# Substitutions in a minibinder against a putative bacterial transcriptional regulator

Target, a putative transcriptional regulator from bacteria (possibly one domain of it): MKDGEPCLLNQNNPSRETLDLIADKWAVLVIFALREGERRFAQLHRDIEGITQKMLIQTLRGMERDGLVERKVYPVIPPKVEYRLSPLGLSLKPLLALISDWSKANLKKVHAARQRYDRARKKDAG

Starting binder: PPTNREVAREYLRLFRRDFAEQGESFQRSADELEEVIESLTEAEVGTVVPLMRFAYLMMKAGSQ

This is the structural model for those sequences.
């Protein structure tokens, strides 16, 4: 391939593993919820609408394993736990913001395409 | 071969060049990304570079 673009269809491409870091929408939302500092679990659960407690636990655990989130336990009773982005996790925030800003500018095209698709299916219904 | 940081700087340059019209929020996000890239270790930058490449290619293709 003369263009030198990475082939994501190739299972051995290391970029596929990296993409998994941001492929989970809950992980992306956790990054944004932690953008301004430490949060307790209950704050994250409240701030991320639609996430279940089980899913948030699983997401935070995975992000901690991937080095994106750091967990801080305070020595009190009961233990108080806060989460924050690691330096690596913080680096993803502005990258995701670039993608988000681009997406906002192009969302009208997406909505128009959906509208054309939906109208075509109504006419072909039968 | 270029270092991960050199590659990341090149993608930052390309983001700024090719999406200049996105407005000030985009430019601020690029500035934040640059600051973070300069503070990371070479290995950490190596983790971010493939994501930057993917984002650039996706945005470039989608802007046509």

All structures and binding effects described here were computed, and none was measured.

## Step 1. L33F + F54I

Binder L33 rested against target P94 and L95, and binder F54 against target L8 and L19. L33F + F54I was predicted to weaken binding relative to the parent, the best design so far. The variant could not be placed reliably on the target. The larger ring at 33 or the branched side chain at 54 may have fitted poorly.

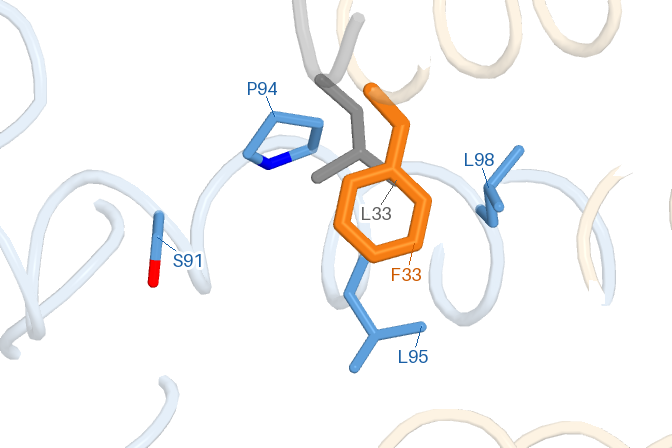
L33F near target S91, P94, L95 and L98, with the old side chain gray, the new one orange and target residues blue. Here and below, any dashes link polar atoms that lie close in one sampled model; a bond that most other predictions lack is treated as absent in the text.

## Step 2. F26M + L51V

Binder F26 contacted target L98 and D101, with a backbone hydrogen bond to the latter, while binder L51 met target T18, L19 and I22. With F26M + L51V in the binder, predicted affinity fell. No dependable pose emerged. Both substitutions reduced hydrophobic bulk, which may have loosened the packing.

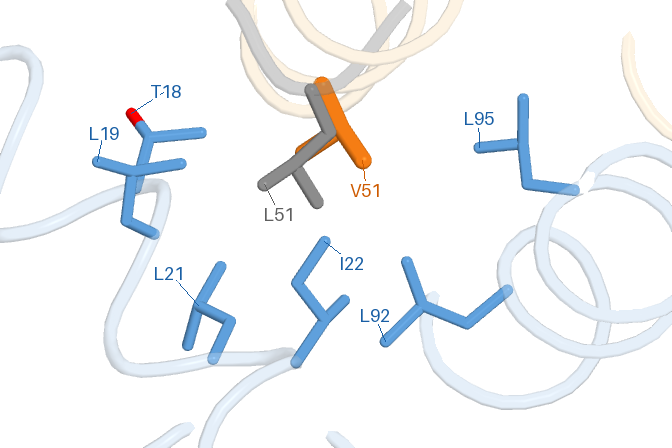
L51V near target T18, L19, I22 and L95.

## Step 3. A55S + G62D

Binder A55 lay against target I99, and binder G62 grazed target W102. Assessed computationally, A55S + G62D underperformed the parent. Its binding geometry was uncertain, but a hydroxyl and a charge beside nonpolar residues could have been costly to strip of water.

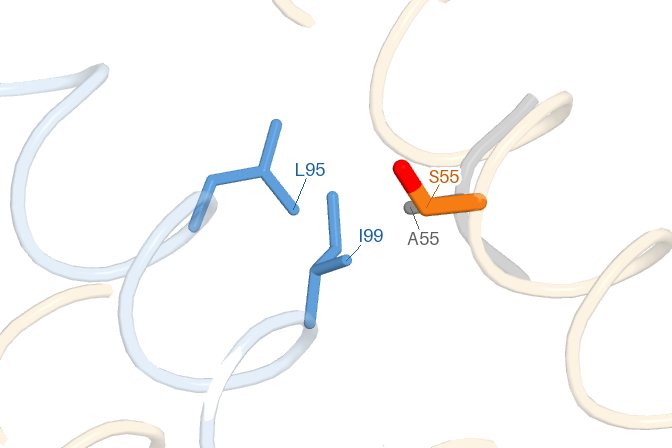
A55S beside target L95 and I99.

## Step 4. E32L + S63I

Binder E32 formed a salt bridge with target K93 and touched P94; binder S63 hydrogen-bonded to target W102. The models suggested that E32L + S63I may well bind less tightly than the parent. The pose was unresolved. Neither new side chain could make the polar interaction of the old one, a possible cause.

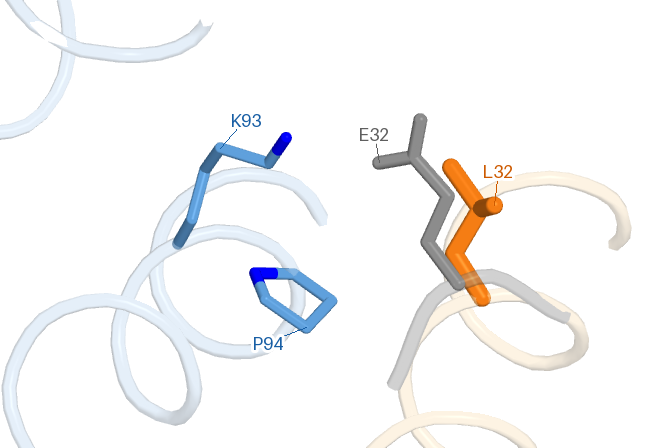
E32L beside target K93 and P94.

## Step 5. T47I + L51V

Binder T47 touched target L88, and binder L51 touched target T18, L19 and I22. Computationally, the binder carrying T47I + L51V bound comparably to the parent and was not kept. I47 still met target L88, V51 traded target L19 for L92 and L95, and binder F15 gained target L95. Valine at 51 was tolerable here, casting suspicion on F26M in step 2.

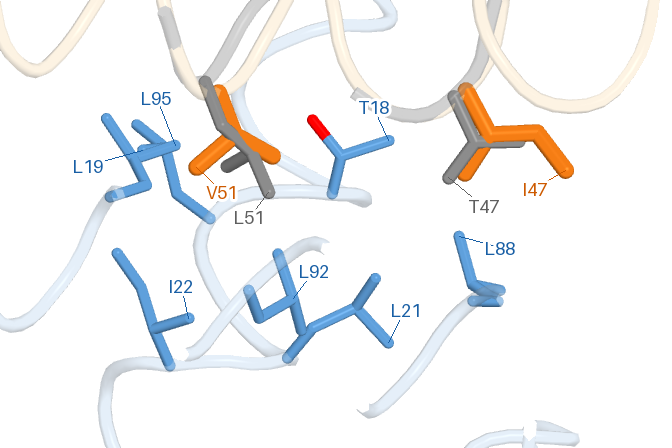
T47I + L51V among target T18, I22, L88, L92 and L95.

## Step 6. F26R + M59R

Binder F26 sat against target L98 and D101, and binder M59 against target I99 and W102. F26R + M59R weakened predicted binding, and no trustworthy pose was found. Although target D101 offered an opposite charge, the surrounding surface was probably too hydrophobic for arginines.

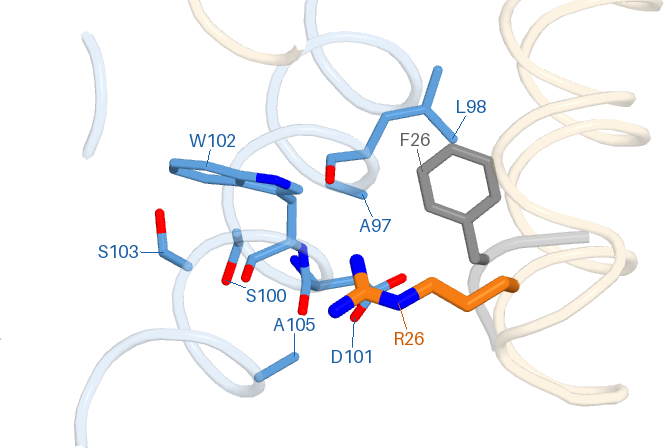
F26R, overlaid on the parent's pose, near target L98, D101 and W102.

## Step 7. Q22M + A30L

Binder Q22, in a loop, touched target W102, while binder A30 on helix 2 scarcely reached target L98. With Q22M + A30L, predicted affinity rose, and this variant became the parent. M22 lay against target D101, and L30 made firm contact with target L98. The longer leucine plausibly filled a hydrophobic gap, though its contribution was not separated from the methionine's.

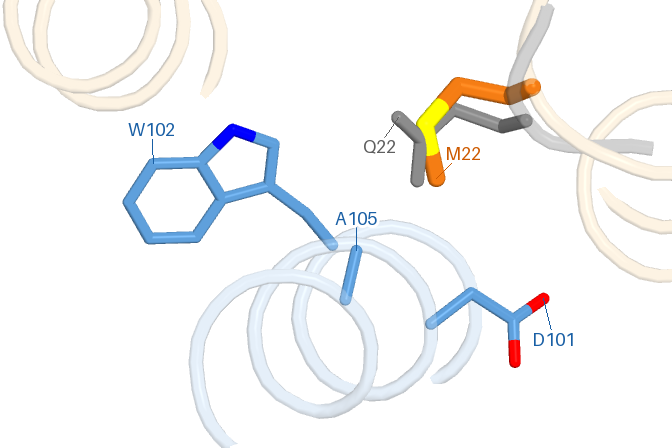
Q22M near target D101, W102 and A105.

## Step 8. F15Y + F26I

In the new parent, binder F15 only brushed target L98, and binder F26 retained its packing and backbone hydrogen bond. F15Y + F26I fell short of the parent in the predictions. Y15 reached target L98 and I26 still touched L98 and D101, but the hydrogen bond disappeared, as did binder M22's contact with target D101. The phenyl ring may have helped seat this end of helix 2.

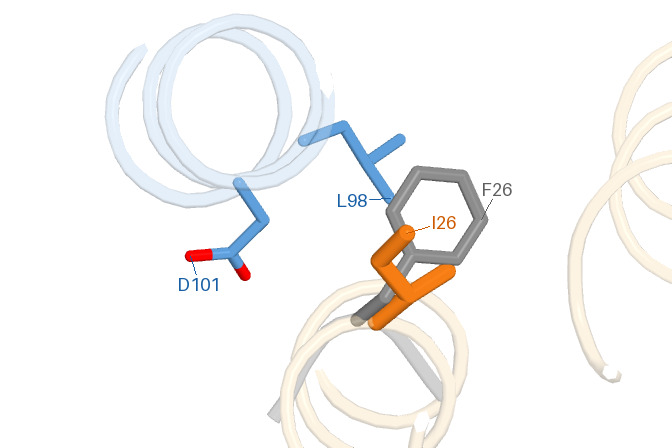
F26I beside target L98 and D101.

## Step 9. S29G + E44Y

Binder S29 touched target L98, and binder E44 lay at the fringe of target P87 and L88. By prediction, S29G + E44Y may well bind less tightly than the parent. No clear pose was available to explain this, though glycine tends to destabilize helices.

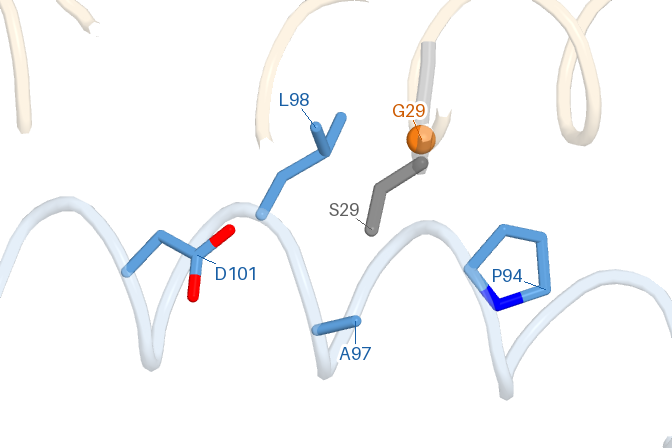
S29G near target P94, A97, L98 and D101.

## Step 10. S29F + E32R

Binder S29 faced target L98, and binder E32 paired with target K93 beside P94. Computationally, S29F + E32R bound very unfavorably compared with the parent and lacked a convincing pose. Phenylalanine may have crowded the target helix, while arginine would have turned attraction to target K93 into repulsion.

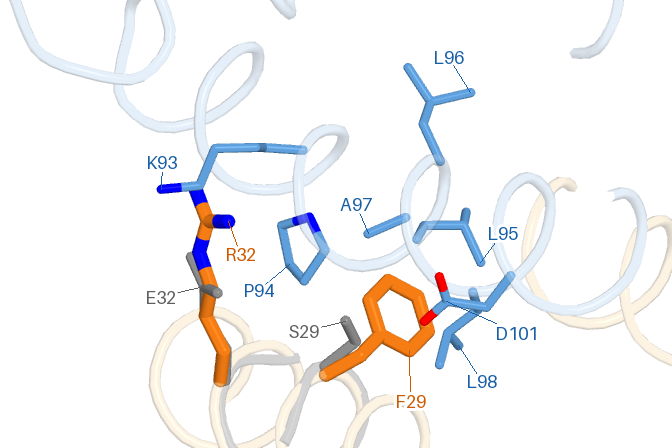
S29F + E32R, overlaid on the parent's pose, near target K93, P94 and L98.

## Step 11. L40S + S63Y

Binder L40, in a loop, leaned on target P87, and binder S63 hydrogen-bonded to target W102. L40S + S63Y weakened binding in the model. S40 made no lasting contact and Y63 merely skimmed target W102. These losses apparently outweighed a new contact between binder L51 and target L92.

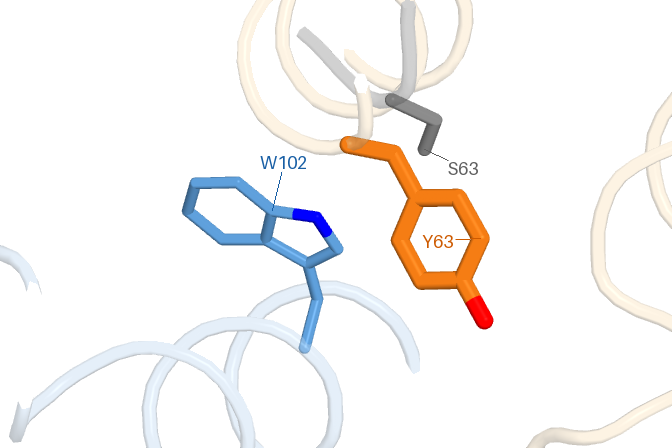
S63Y beside target W102.

## Step 12. S29V + L51F

Binder S29 contacted target L98, and binder L51 on helix 3 contacted target T18 and I22. With S29V + L51F, predicted affinity rose sharply, and the variant became the parent.

The pose shifted. F51 settled among target A27, V28, I31, L68 and L92, and V29 spanned target P94, A97 and L98. Binder L40 and E44 gained target L88, and binder M22 moved from target D101 to W102. The hydrogen bonds from binder S25 and F26 to target D101 were lost. Burying an aromatic ring in a hydrophobic pocket seemed the likeliest source of the gain.

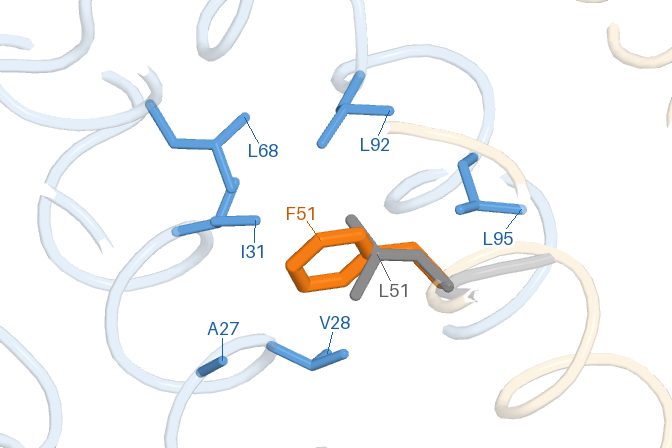
L51F among target A27, V28, I31, L68 and L92, with the old binder overlaid on the new pose.

## Step 13. V29S + T47V

Binder V29 covered target P94, A97 and L98, and binder T47 touched target L68 and L88. Assessed computationally, V29S + T47V outperformed the parent and replaced it.

S29 touched only target L98, and binder L33 lost target P94, but both hydrogen bonds to target D101 returned, along with binder M22's contact there. V47 kept the threonine's partners and added target D66. Serine may have let helix 2 settle closer, while valine offered the leucines a methyl in place of a hydroxyl. Since V29 proved dispensable, the case for F51 in step 12 grew stronger.

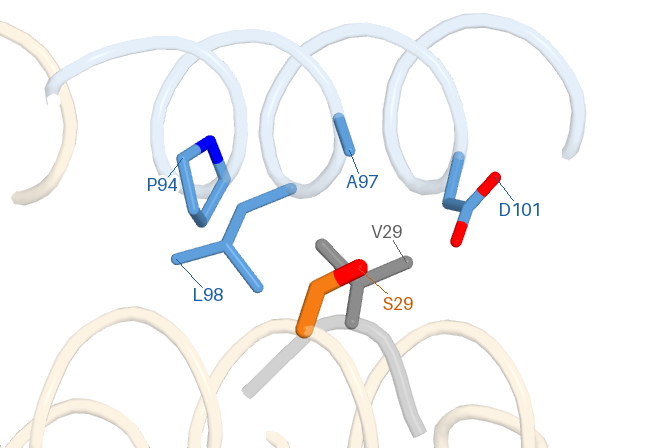
V29S near target P94, A97, L98 and D101.

## Step 14. Q27E + L57E

Binder Q27 had no persistent target contact, and binder L57 touched target L21. The models suggested that Q27E + L57E may well bind as tightly as the parent, which was retained. Neither glutamate engaged the target, and binder F26 lost its packing against target D101. Both substituted positions were probably exposed enough to accept a charge.

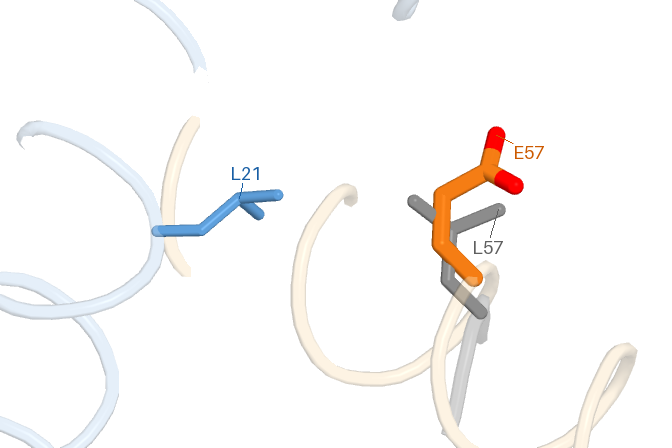
L57E beside target L21.

## Step 15. S29F + M58R

Binder S29 adjoined target L98, and binder M58 lay across target I99 and W102. Computationally, S29F + M58R bound far less favorably than the parent, with no reliable pose. As in step 10, a ring at 29 may have been too large, but a charge against the hydrophobic patch was an equally plausible cause.

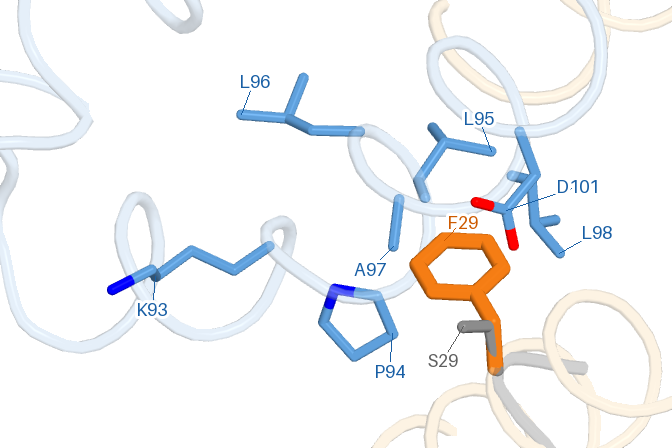
S29F, overlaid on the parent's pose, near target P94, A97, L98 and D101.

## Step 16. F15M + R53H

Binder F15 grazed target L95, and binder R53 now formed a salt bridge with target D24. F15M + R53H was predicted to weaken binding. M15 only brushed target L95 and L98, and H53 lost hold of the target. Binder V47, L57 and M59 also lost target D66, L21 and I99, respectively. Histidine, shorter and mostly neutral, probably could not secure helix 3 as arginine had.

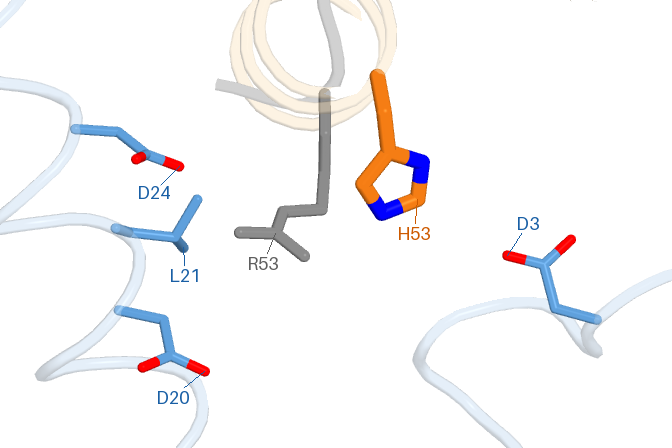
R53H near target D20, L21 and D24.

## Step 17. F19D + F51L

Binder F19 rested on target W102, and binder F51 filled the pocket around target V28, I31 and L92. With F19D + F51L, predicted affinity fell steeply, and the pose became indeterminate. Aspartate would have given up aromatic packing, and leucine had not occupied this pocket in the earlier parents; either change could have been responsible.

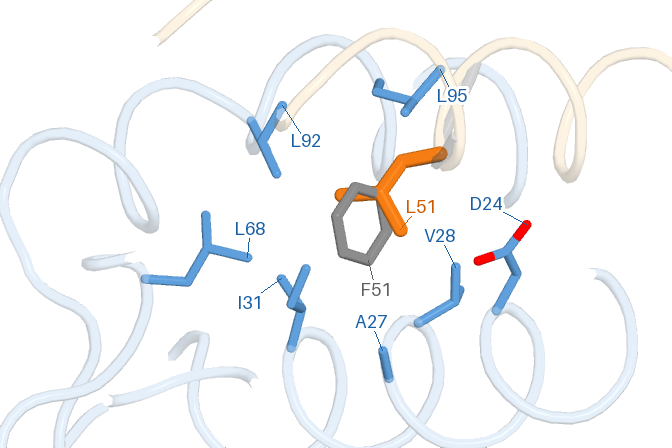
F51L, overlaid on the parent's pose, among target A27, V28, I31, L68 and L92.

## Step 18. S29D + F51A

Binder S29 touched target L98, and binder F51 sat in its hydrophobic pocket. Assessed computationally, S29D + F51A greatly underperformed the parent. The pose shifted, leaving A51 against target I22 alone, while D29 touched target A97 and L98 close to the like-charged D101. Binder L33 regained target P94, but binder M22 lost target D101 and binder V47 lost target D66 and L68. The vacated pocket and charge repulsion probably both hurt.

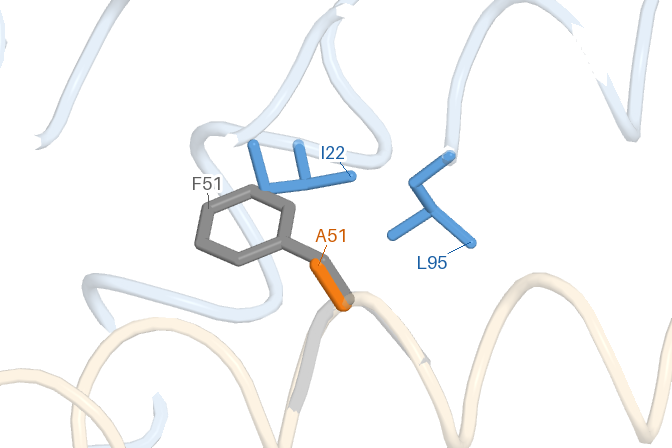
F51A near target I22 and L95, with the old binder overlaid on the new pose.

## Step 19. V36A + F54M

Binder V36 contacted target S91, and binder F54 lay over target D24, K25 and V28. By prediction, V36A + F54M may well bind less tightly than the parent. A36 hardly reached target S91, and M54 exchanged target K25 for L21. Binder R53 lost its salt bridge, and binder L57 lost target L21. The slimmer side chains may have supported the interface less well.

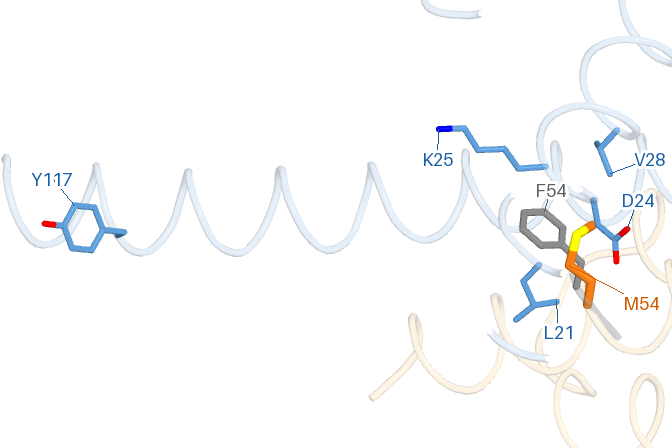
F54M near target L21, D24, K25 and V28.

## The resulting design and the target's preferences

The best design came from step 13 and carried Q22M + A30L + T47V + L51F. It had a confidently modelled interface and was predicted to bind far better than the start.

Final binder: PPTNREVAREYLRLFRRDFAEMGESFQRSLDELEEVIESLTEAEVGVVVPFMRFAYLMMKAGSQ

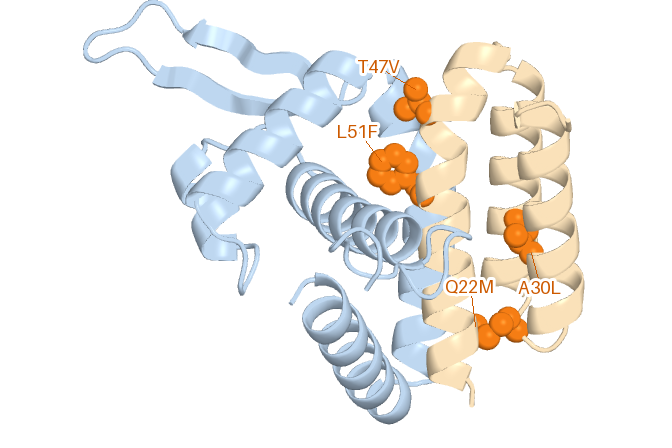
The final complex, with the target pale blue, the binder pale orange and side chains that differ from the start as orange spheres.

Because substitutions came in pairs, preferences at single positions remained inferences. Above all, the predictions favored phenylalanine at binder position 51, in the pocket formed by target A27, V28, I31, L68 and L92, supported by binder V47 and F54. They also favored nonpolar cover along the target helix bearing L95, L98, I99 and W102, supplied by binder F19, F26, L30, L33, A55, M58 and M59.

The favored polar interactions were the salt bridge from binder R53 to target D24, and hydrogen bonds from binder S25 and the F26 backbone to target D101 and from binder S63 to target W102. A small, neutral serine suited binder position 29, while binder positions 27 and 57 tolerated glutamate.

The predictions argued against shrinking binder F51, replacing binder F26, placing glycine, a ring or an acid at binder position 29, and introducing charges at binder positions 19, 58 or 59, opposite the target's hydrophobic surface.